The target is a Myb/SANT-like domain-containing protein from the grass family, Poaceae, or possibly one domain of it: MDNNSGKGGSTHASWTSAMSSFMLSHLANVVAGGTRTSSGFKAVHLNACARAVNERFNSTLTVEQIKNHLKTWQRKFSKINRLRKVSYAGWDEKNFIITLDDEHYNGYIEDHKADADYFNKPLAHYGNNLYV

The starting binder is a nanobody (VHH), numbered sequentially rather than by an antibody scheme: QVQLVESGGGLVQAGGSLRLSCAASGFTGPINYMAWYRQAPGKEREWVAAIFGKRSTTKYADSVKGRFTISRDNAKNTVYLQMNSLKPEDTAVYYCYVFDGRSYWGQGTQVTVSA

Predicted starting complex, target first:
């Protein structure tokens, strides 16, 4: 785990995996409580999330930085959902792995190089996909 | 009946090496995806390395790149993990994993690295 917990006072967002996991879990718990709106999260919940992340990691994230990071993960989750449908792909639902044999993998990524890291290894934080 | 049996764990000093093996049986065809996971006490299970496809393409977690090598013998459906330059933080139970439309786990083999 990369240690970014000591970045108190910085205005430049530097997200570690631990910070992303904490943010996504916090917001997932809001959804489990039944208060998510169709347009996203209410300001009170985003403010609470920002405070919680900042306290836990000694950071100075703004609500806007929380919202932008959430959008980044939402885009990543949408991409995962699309890639699960690639021809010959398998889905390991318990470990969140899109499996693809090496022949089809190499053929696919030749024209989609940015997608290489989405196959045959666990997909970070995907357990929060349905909530956020 | 599908069965995964790990072996090769043990106690080793930091800087040492171990080689893990996992024999997979009960599969009716070639196994496309085989992997190693590990779990240290009080921590979540962590993916370590995978080997997949007919050409045995490999991927590694950043924490083990350059120190660990995954390989396999497709004729025996056996996957190996060569662990070099071992560190105390590599101490864990190591699990063999196979995905073949379903998830299969071995029982694990203990690796302990002393300072």
């Amino acid at each position: 785990m990369d240690n970014n917990s000591g970045k108190g006072g910085s205005t430049h967002a530097s997200w570690t995996s631990a910070m992303s996991s904490f943010m996504l879990s916090h917001l997932a718990n809001v959804v489990a409580g039944g208060t998510r709106t169709s347009s996203g999260f209410k300001a009170v919940h985003l403010n609470a999330c920002a405070r919680a992340v900042n306290e836990r990691f000694n950071s100075t994230l703004t609500v806007e930085q929380i919202k932008n990071h959430l959008k980044t993960w939402q885009r990543k989750f949408s991409k995962i959902n699309r890639l699960r449908k690639v021809s010959y792909a398998g889905w390991d639902e318990k470990n969140f792995i899109i499996t693809l044999d090496d022949e089809h993998y190499n053929g696919y990524i030749e024209d989609h190089k940015a997608d290489a890291d989405y196959f045959n290894k666990p997909l970070a934080h995907y357990g929060n996909n349905l909530y956020v | 009946q599908v069965q995964l049996v790990e072996s090769g764990g043990g106690l080793v000093q930091a800087g040492g090496s171990l080689r893990l093996s996992c024999a997979a049986s009960g599969f009716t065809g070639p196994i496309n995806y085989m992997a190693w996971y590990r779990q240290a006490p009080g921590k979540e299970r962590e993916w370590v390395a995978a080997i997949f496809g007919k050409r045995s393409t490999t991927k590694y977690a950043d924490s083990v790149k350059g120190r660990f090598t995954i390989s396999r013998d497709n004729a025996k459906n056996t996957v190996y993990l060569q662990m070099n330059s071992l560190k105390p933080e590599d101490t864990a139970v190591y699990y063999c994993y196979v995905f073949d439309g379903r998830s299969y786990w071995g029982q694990g083999t203990q690796v302990t690295v002393s300072a």

The site on the target combines strand residues (W91, D92, I97, T99), an acidic stretch leading into a helix (D101, D102, Y105, N106), and a loop running from F119 to P122. The binder's CDR3 meets the strands, its CDR2 lies against the helix, and Y33 of its CDR1 sits between them. Its framework residue W47 rests on the target's K121 and P122. All structures and binding changes here are computed, and none has been confirmed by measurement. Each round is compared with the baseline, the best design up to that point.

Round 1 makes the swaps Y33N and K54F. The binder's Y33 packs against the target's I97, T99 and N120 and hydrogen-bonds to the N120 backbone, while K54 bonds to the target's D102 through its own backbone. If these swaps were made, binding would probably be severely compromised. The model finds no reliable pose. Asparagine may be too short to replace the ring, although K54F could also be responsible.

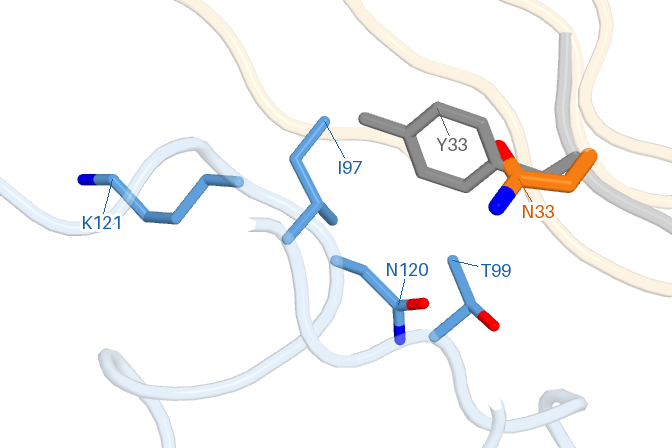
Y33N by target I97, T99, N120 and K121, overlaid on the earlier pose, with the old side chain gray, the new one orange and target residues blue. Only one of the repeated predictions is pictured each time, with dashes for its possible hydrogen bonds; the discussion ignores those that don't recur across predictions.

Round 2 tries Y97A in CDR3, where the tyrosine hydrogen-bonds to the target's D92 and N95 and packs on N95. The predicted outcome for engagement of the target is an improvement, and the variant becomes the baseline. Alanine makes no lasting contact, and the binder's F99 leaves target W91 and D92, while its Y33 leaves T99. However, binder Y37 now reaches target P122, and binder T57 engages Y105 and N106. A small shift of the whole binder may repay the lost bonds.

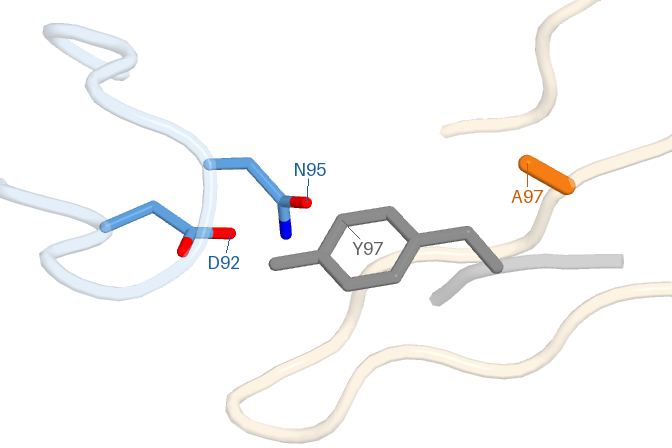
Y97A beside target D92 and N95.

Round 3 introduces F52P and G53P in CDR2. The binder's F52 lies against the target's D102, Y105 and N120, and G53 grazes D102. These swaps are expected to weaken the complex greatly, and no dependable pose emerges. Adjacent prolines remove an aromatic surface and restrict the backbone, either of which could unseat the loop.

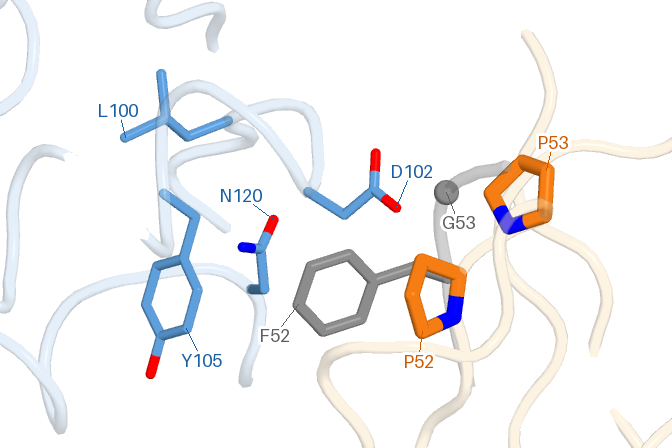
F52P and G53P near target L100, D102, Y105 and N120, overlaid on the earlier pose.

Round 4 pairs T57S with A97Y. The binder's T57 packs on the target's Y105 and hydrogen-bonds to N106, while A97 has no steady partner. The predicted outcome for binding is an improvement, and both swaps are carried forward. Serine only brushes target D102 and N106. The restored tyrosine bonds to D92 and N95 again, and binder Y33 and F99 recover their original packing. This baseline differs from the start only by T57S, so that swap accounts for the net gain, though its sparse contacts do not show why.

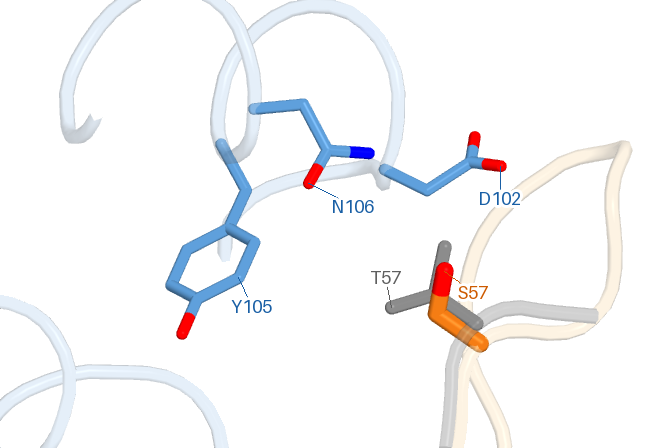
T57S beside target D102, Y105 and N106.

Round 5 tests Y97G and S103G. Both old side chains hydrogen-bond to the target's D92, and Y97 also bonds to N95. In summary, the prediction is a major setback, with no credible pose. Since alanine was accepted at 97, losing that ring alone is an unlikely explanation. Losing both partners of D92, or loosening CDR3 with glycines, is more plausible.

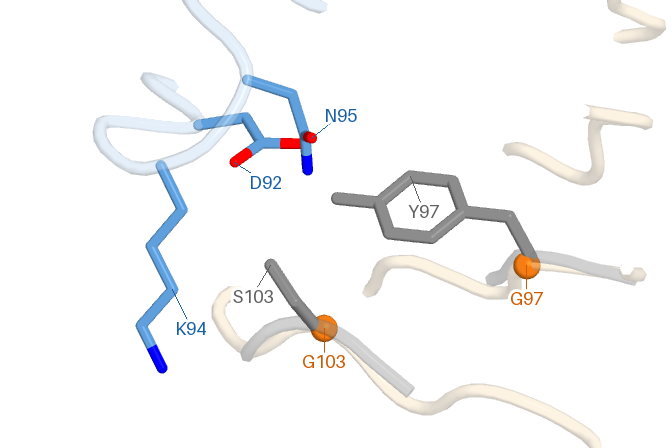
S103G and Y97G near target D92, K94 and N95, overlaid on the earlier pose.

Round 6 combines Y33Q, at the ring lying on target I97, T99 and N120, with S103K, at the serine bonded to target D92. The binder bearing these swaps is predicted to fall far short of the baseline, and it cannot be placed with confidence. Glutamine can form hydrogen bonds but lacks a broad aromatic face. The lysine may contribute to the loss too.

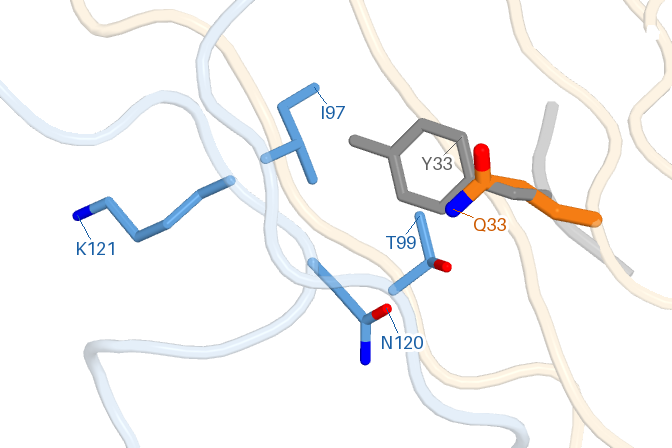
Y33Q among target I97, T99, N120 and K121.

Round 7 makes Y33P and G53D. The binder's Y33 still spans target I97, T99 and N120, and G53 lightly touches target D101 and D102. With these swaps, binding would probably be badly impaired. The pose is uncertain. Proline gives up the tyrosine's reach, and aspartate brings negative charge toward an acidic patch, so either may be at fault.

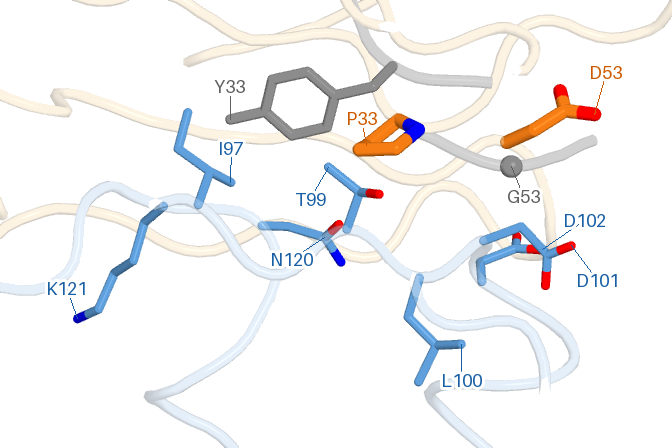
Y33P and G53D near target I97, T99, D101, D102 and N120.

Round 8 tries G53N and S103L, replacing the glycine beside target D101 and D102 and the serine bonded to target D92. The computed outcome for engagement is a large loss. Asparagine packs on D101, and leucine lies against target K94 without the bond to D92. The binder's F52 moves from target D102 and Y105 to T99, L100 and D101, and its K59 loses a bond to the F119 backbone. A side chain at 53 may push CDR2 out of register, but the swaps are not tested separately.

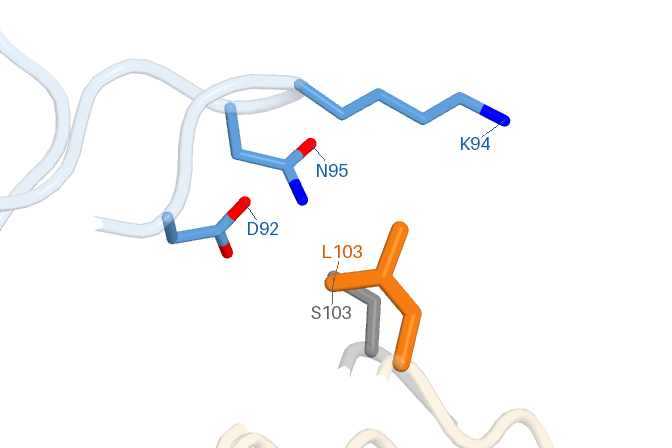
S103L beside target D92, K94 and N95.

Round 9 introduces S57L and S103Y. The binder's S57 barely reaches target D102 and N106, and S103 hydrogen-bonds to target D92. This pair is expected to strengthen the complex, and it enters the baseline. Leucine packs on target D102 and Y105, tyrosine packs on D92 and K94, and binder N32 gains contact with D101. The larger side chains probably bury more surface at both ends of the site, though their separate shares are unknown.

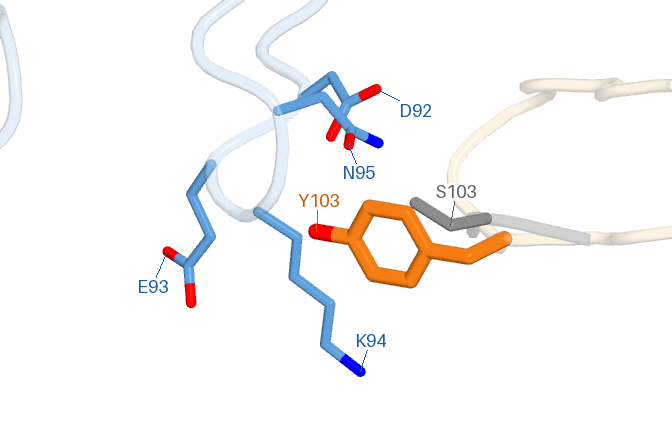
S103Y beside target D92, E93, K94 and N95.

Round 10 changes the binder by Y33R and R55L. Y33 sits on target I97, T99 and N120, while R55 engages target D102 through packing, a backbone hydrogen bond and a salt bridge. The predicted outcome for binding is a steep decline, with no trustworthy pose. Leucine cannot form the salt bridge, and arginine puts a flexible, charged chain beside the nonpolar I97. Either could matter.

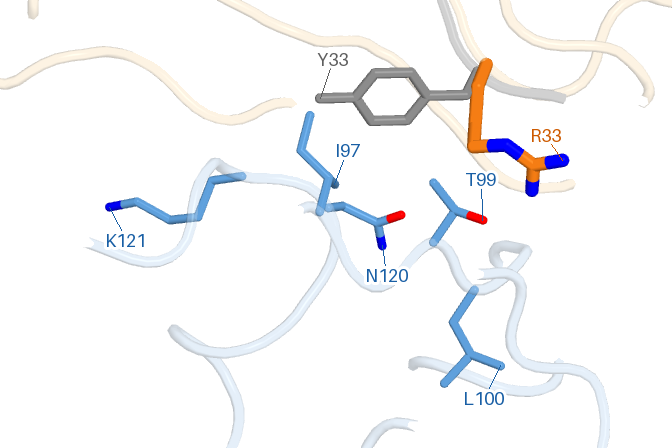
Y33R near target I97, T99, L100, N120 and K121, overlaid on the earlier pose.

Round 11 tests Y33V and R55K, replacing the same ring on target I97, T99 and N120 and the same partner of target D102. The summary is a severe predicted setback, without a settled pose. Lysine keeps the positive charge and valine is hydrophobic, yet together they do not suffice. The tyrosine's size and hydroxyl, or the arginine's geometry, may be needed.

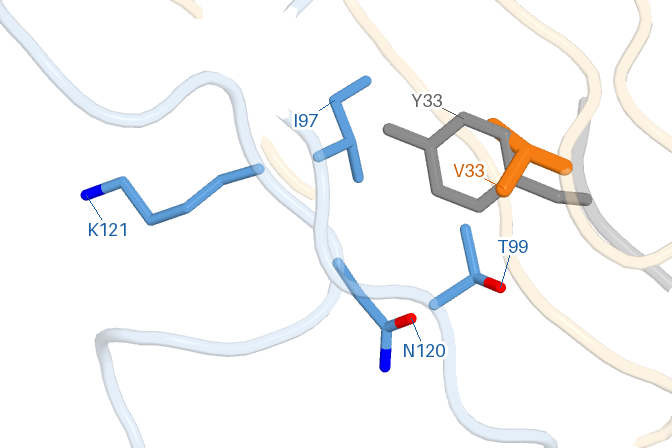
Y33V among target I97, T99, N120 and K121.

Round 12 pairs N32H with K59Y. The binder's N32 packs on target D101. Its K59 packs on and hydrogen-bonds to target Y105, and also bonds to the backbone of A116 and F119. The binder bearing this pair is predicted to underperform the baseline by a wide margin, and its placement is unresolved. A rigid ring probably cannot serve the several acceptors around the lysine's amino group, although N32H may also contribute.

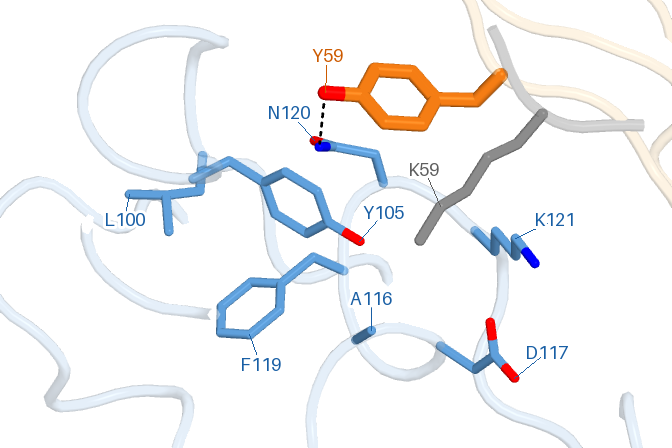
K59Y near target Y105, A116, D117, F119 and N120.

Round 13 makes the single swap Y103K, where the tyrosine packs on target D92 and K94. If it were made, binding would probably be much weaker. Lysine packs on the same residues, and binder K59 even adds contact with target N120, so the contacts do not explain the drop. Possibly the flat ring covers this surface better, or the new charge sits poorly beside K94.

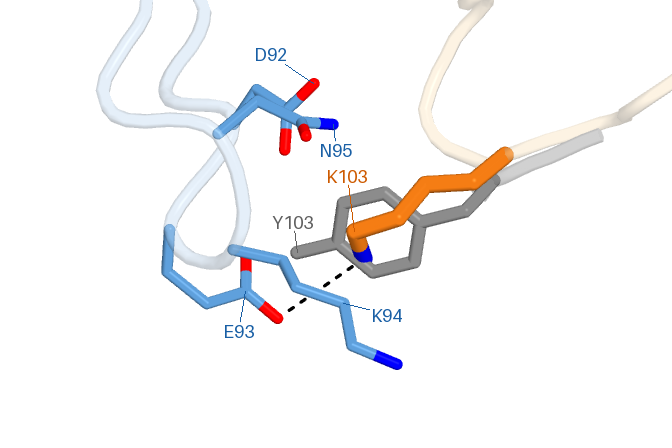
Y103K beside target D92, E93, K94 and N95.

Round 14 tries N32G and F99L. The binder's N32 touches target D101, and F99 lies across target W91, D92 and T99. The modelled outcome for engagement is a heavy loss. Glycine makes no steady contact, and leucine retains only D92. Binder Y103 slips off D92, and K59 loses its bond to the F119 backbone. Fresh packing elsewhere, including binder W105 on target K94, does not compensate. Both swaps shrink side chains, which probably leaves the interface underfilled.

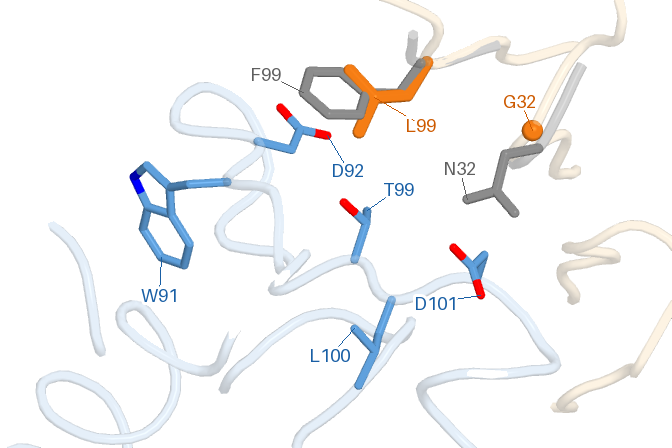
F99L and N32G near target W91, D92, T99, L100 and D101.

Round 15 tests Y97E alone, at the tyrosine bonded to target D92 and N95. This swap is expected to weaken the complex sharply, and it yields no convincing pose. Because alanine was accepted here in an earlier baseline, the likely problem is the negative charge placed next to D92.

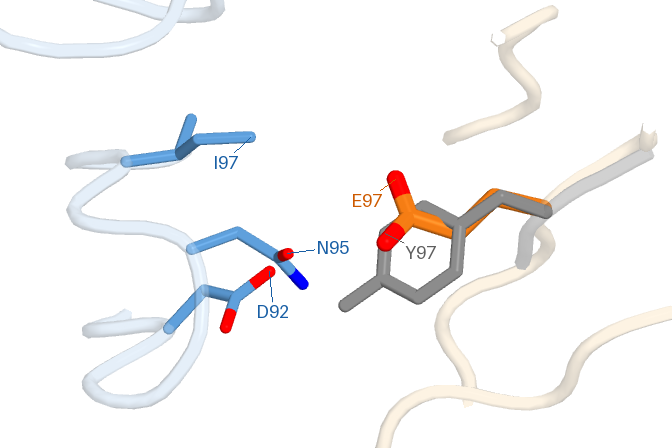
Y97E near target D92, N95 and I97, overlaid on the earlier pose.

Round 16 changes the binder by A50Q, at a CDR2 alanine that just touches target N120. The computed outcome for binding is a marked decline, and the pose is no longer secure. Glutamine probably crowds the space where binder Y33 and F52 meet N120. A light contact need not mean there is room to grow.

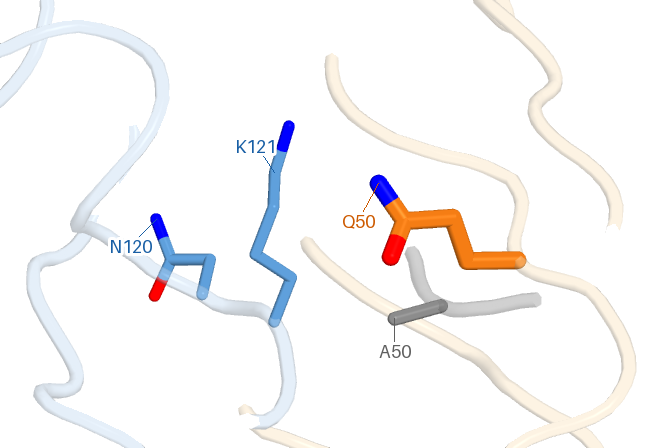
A50Q beside target N120 and K121.

Round 17 combines L57N and Y103H. The binder's L57 packs on target D102 and Y105, and Y103 on target D92 and K94. In summary, the prediction is a setback, though a more moderate one. Asparagine keeps D102 and bonds to target N106 but leaves Y105. Histidine keeps the tyrosine's packing partners and bonds to target D92 and E93, while binder N32 loses D101. The added hydrogen bonds may not repay the cost of stripping water from polar groups and losing nonpolar contact.

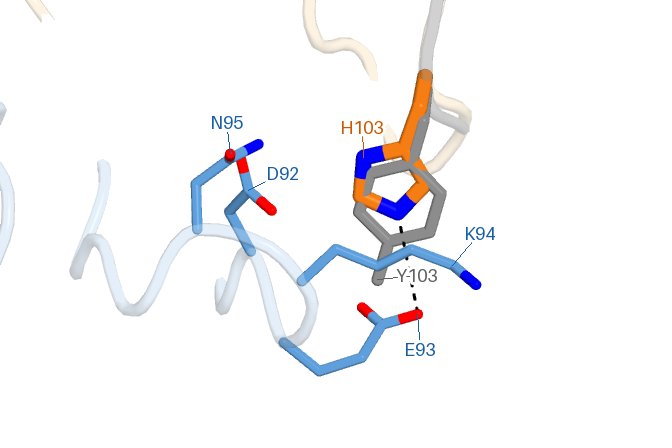
Y103H beside target D92, E93, K94 and N95.

The best design overall comes from round 9 and differs from the start by T57L and S103Y. Its interface is modelled with confidence, and it is predicted to bind far better than the starting nanobody: QVQLVESGGGLVQAGGSLRLSCAASGFTGPINYMAWYRQAPGKEREWVAAIFGKRSLTKYADSVKGRFTISRDNAKNTVYLQMNSLKPEDTAVYYCYVFDGRYYWGQGTQVTVSA

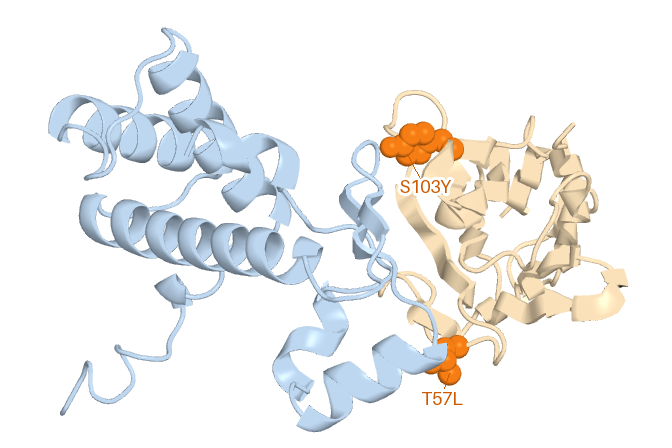
The whole final complex, with the target pale blue, the binder pale orange and the side chains that differ from the start as orange spheres.

For this target, the predictions favor an aromatic core. Binder Y33 covers target I97, T99 and N120, F52 covers D102, Y105 and N120, F99 covers W91, D92 and T99, and W47 covers K121 and P122. Every variant replacing Y33 fares poorly, although each carries a second swap. Around the core, the favored binder has R55 to pair with target D102, K59 to bond to Y105 and the nearby backbone, and N32 against D101. It has leucine at 57 against the helix and tyrosine at 103 over D92 and K94. Tyrosine at 97 supplies hydrogen bonds to D92 and N95, though alanine can be accommodated.

The clearest things to avoid in the binder, each shown by a single swap, are glutamate at 97, lysine at 103 and glutamine in place of the small A50. Paired swaps also argue for keeping glycine at 53, keeping prolines out of CDR2 and extra glycines out of CDR3, and preferring close packing at 57 and 103 to additional polar bonds.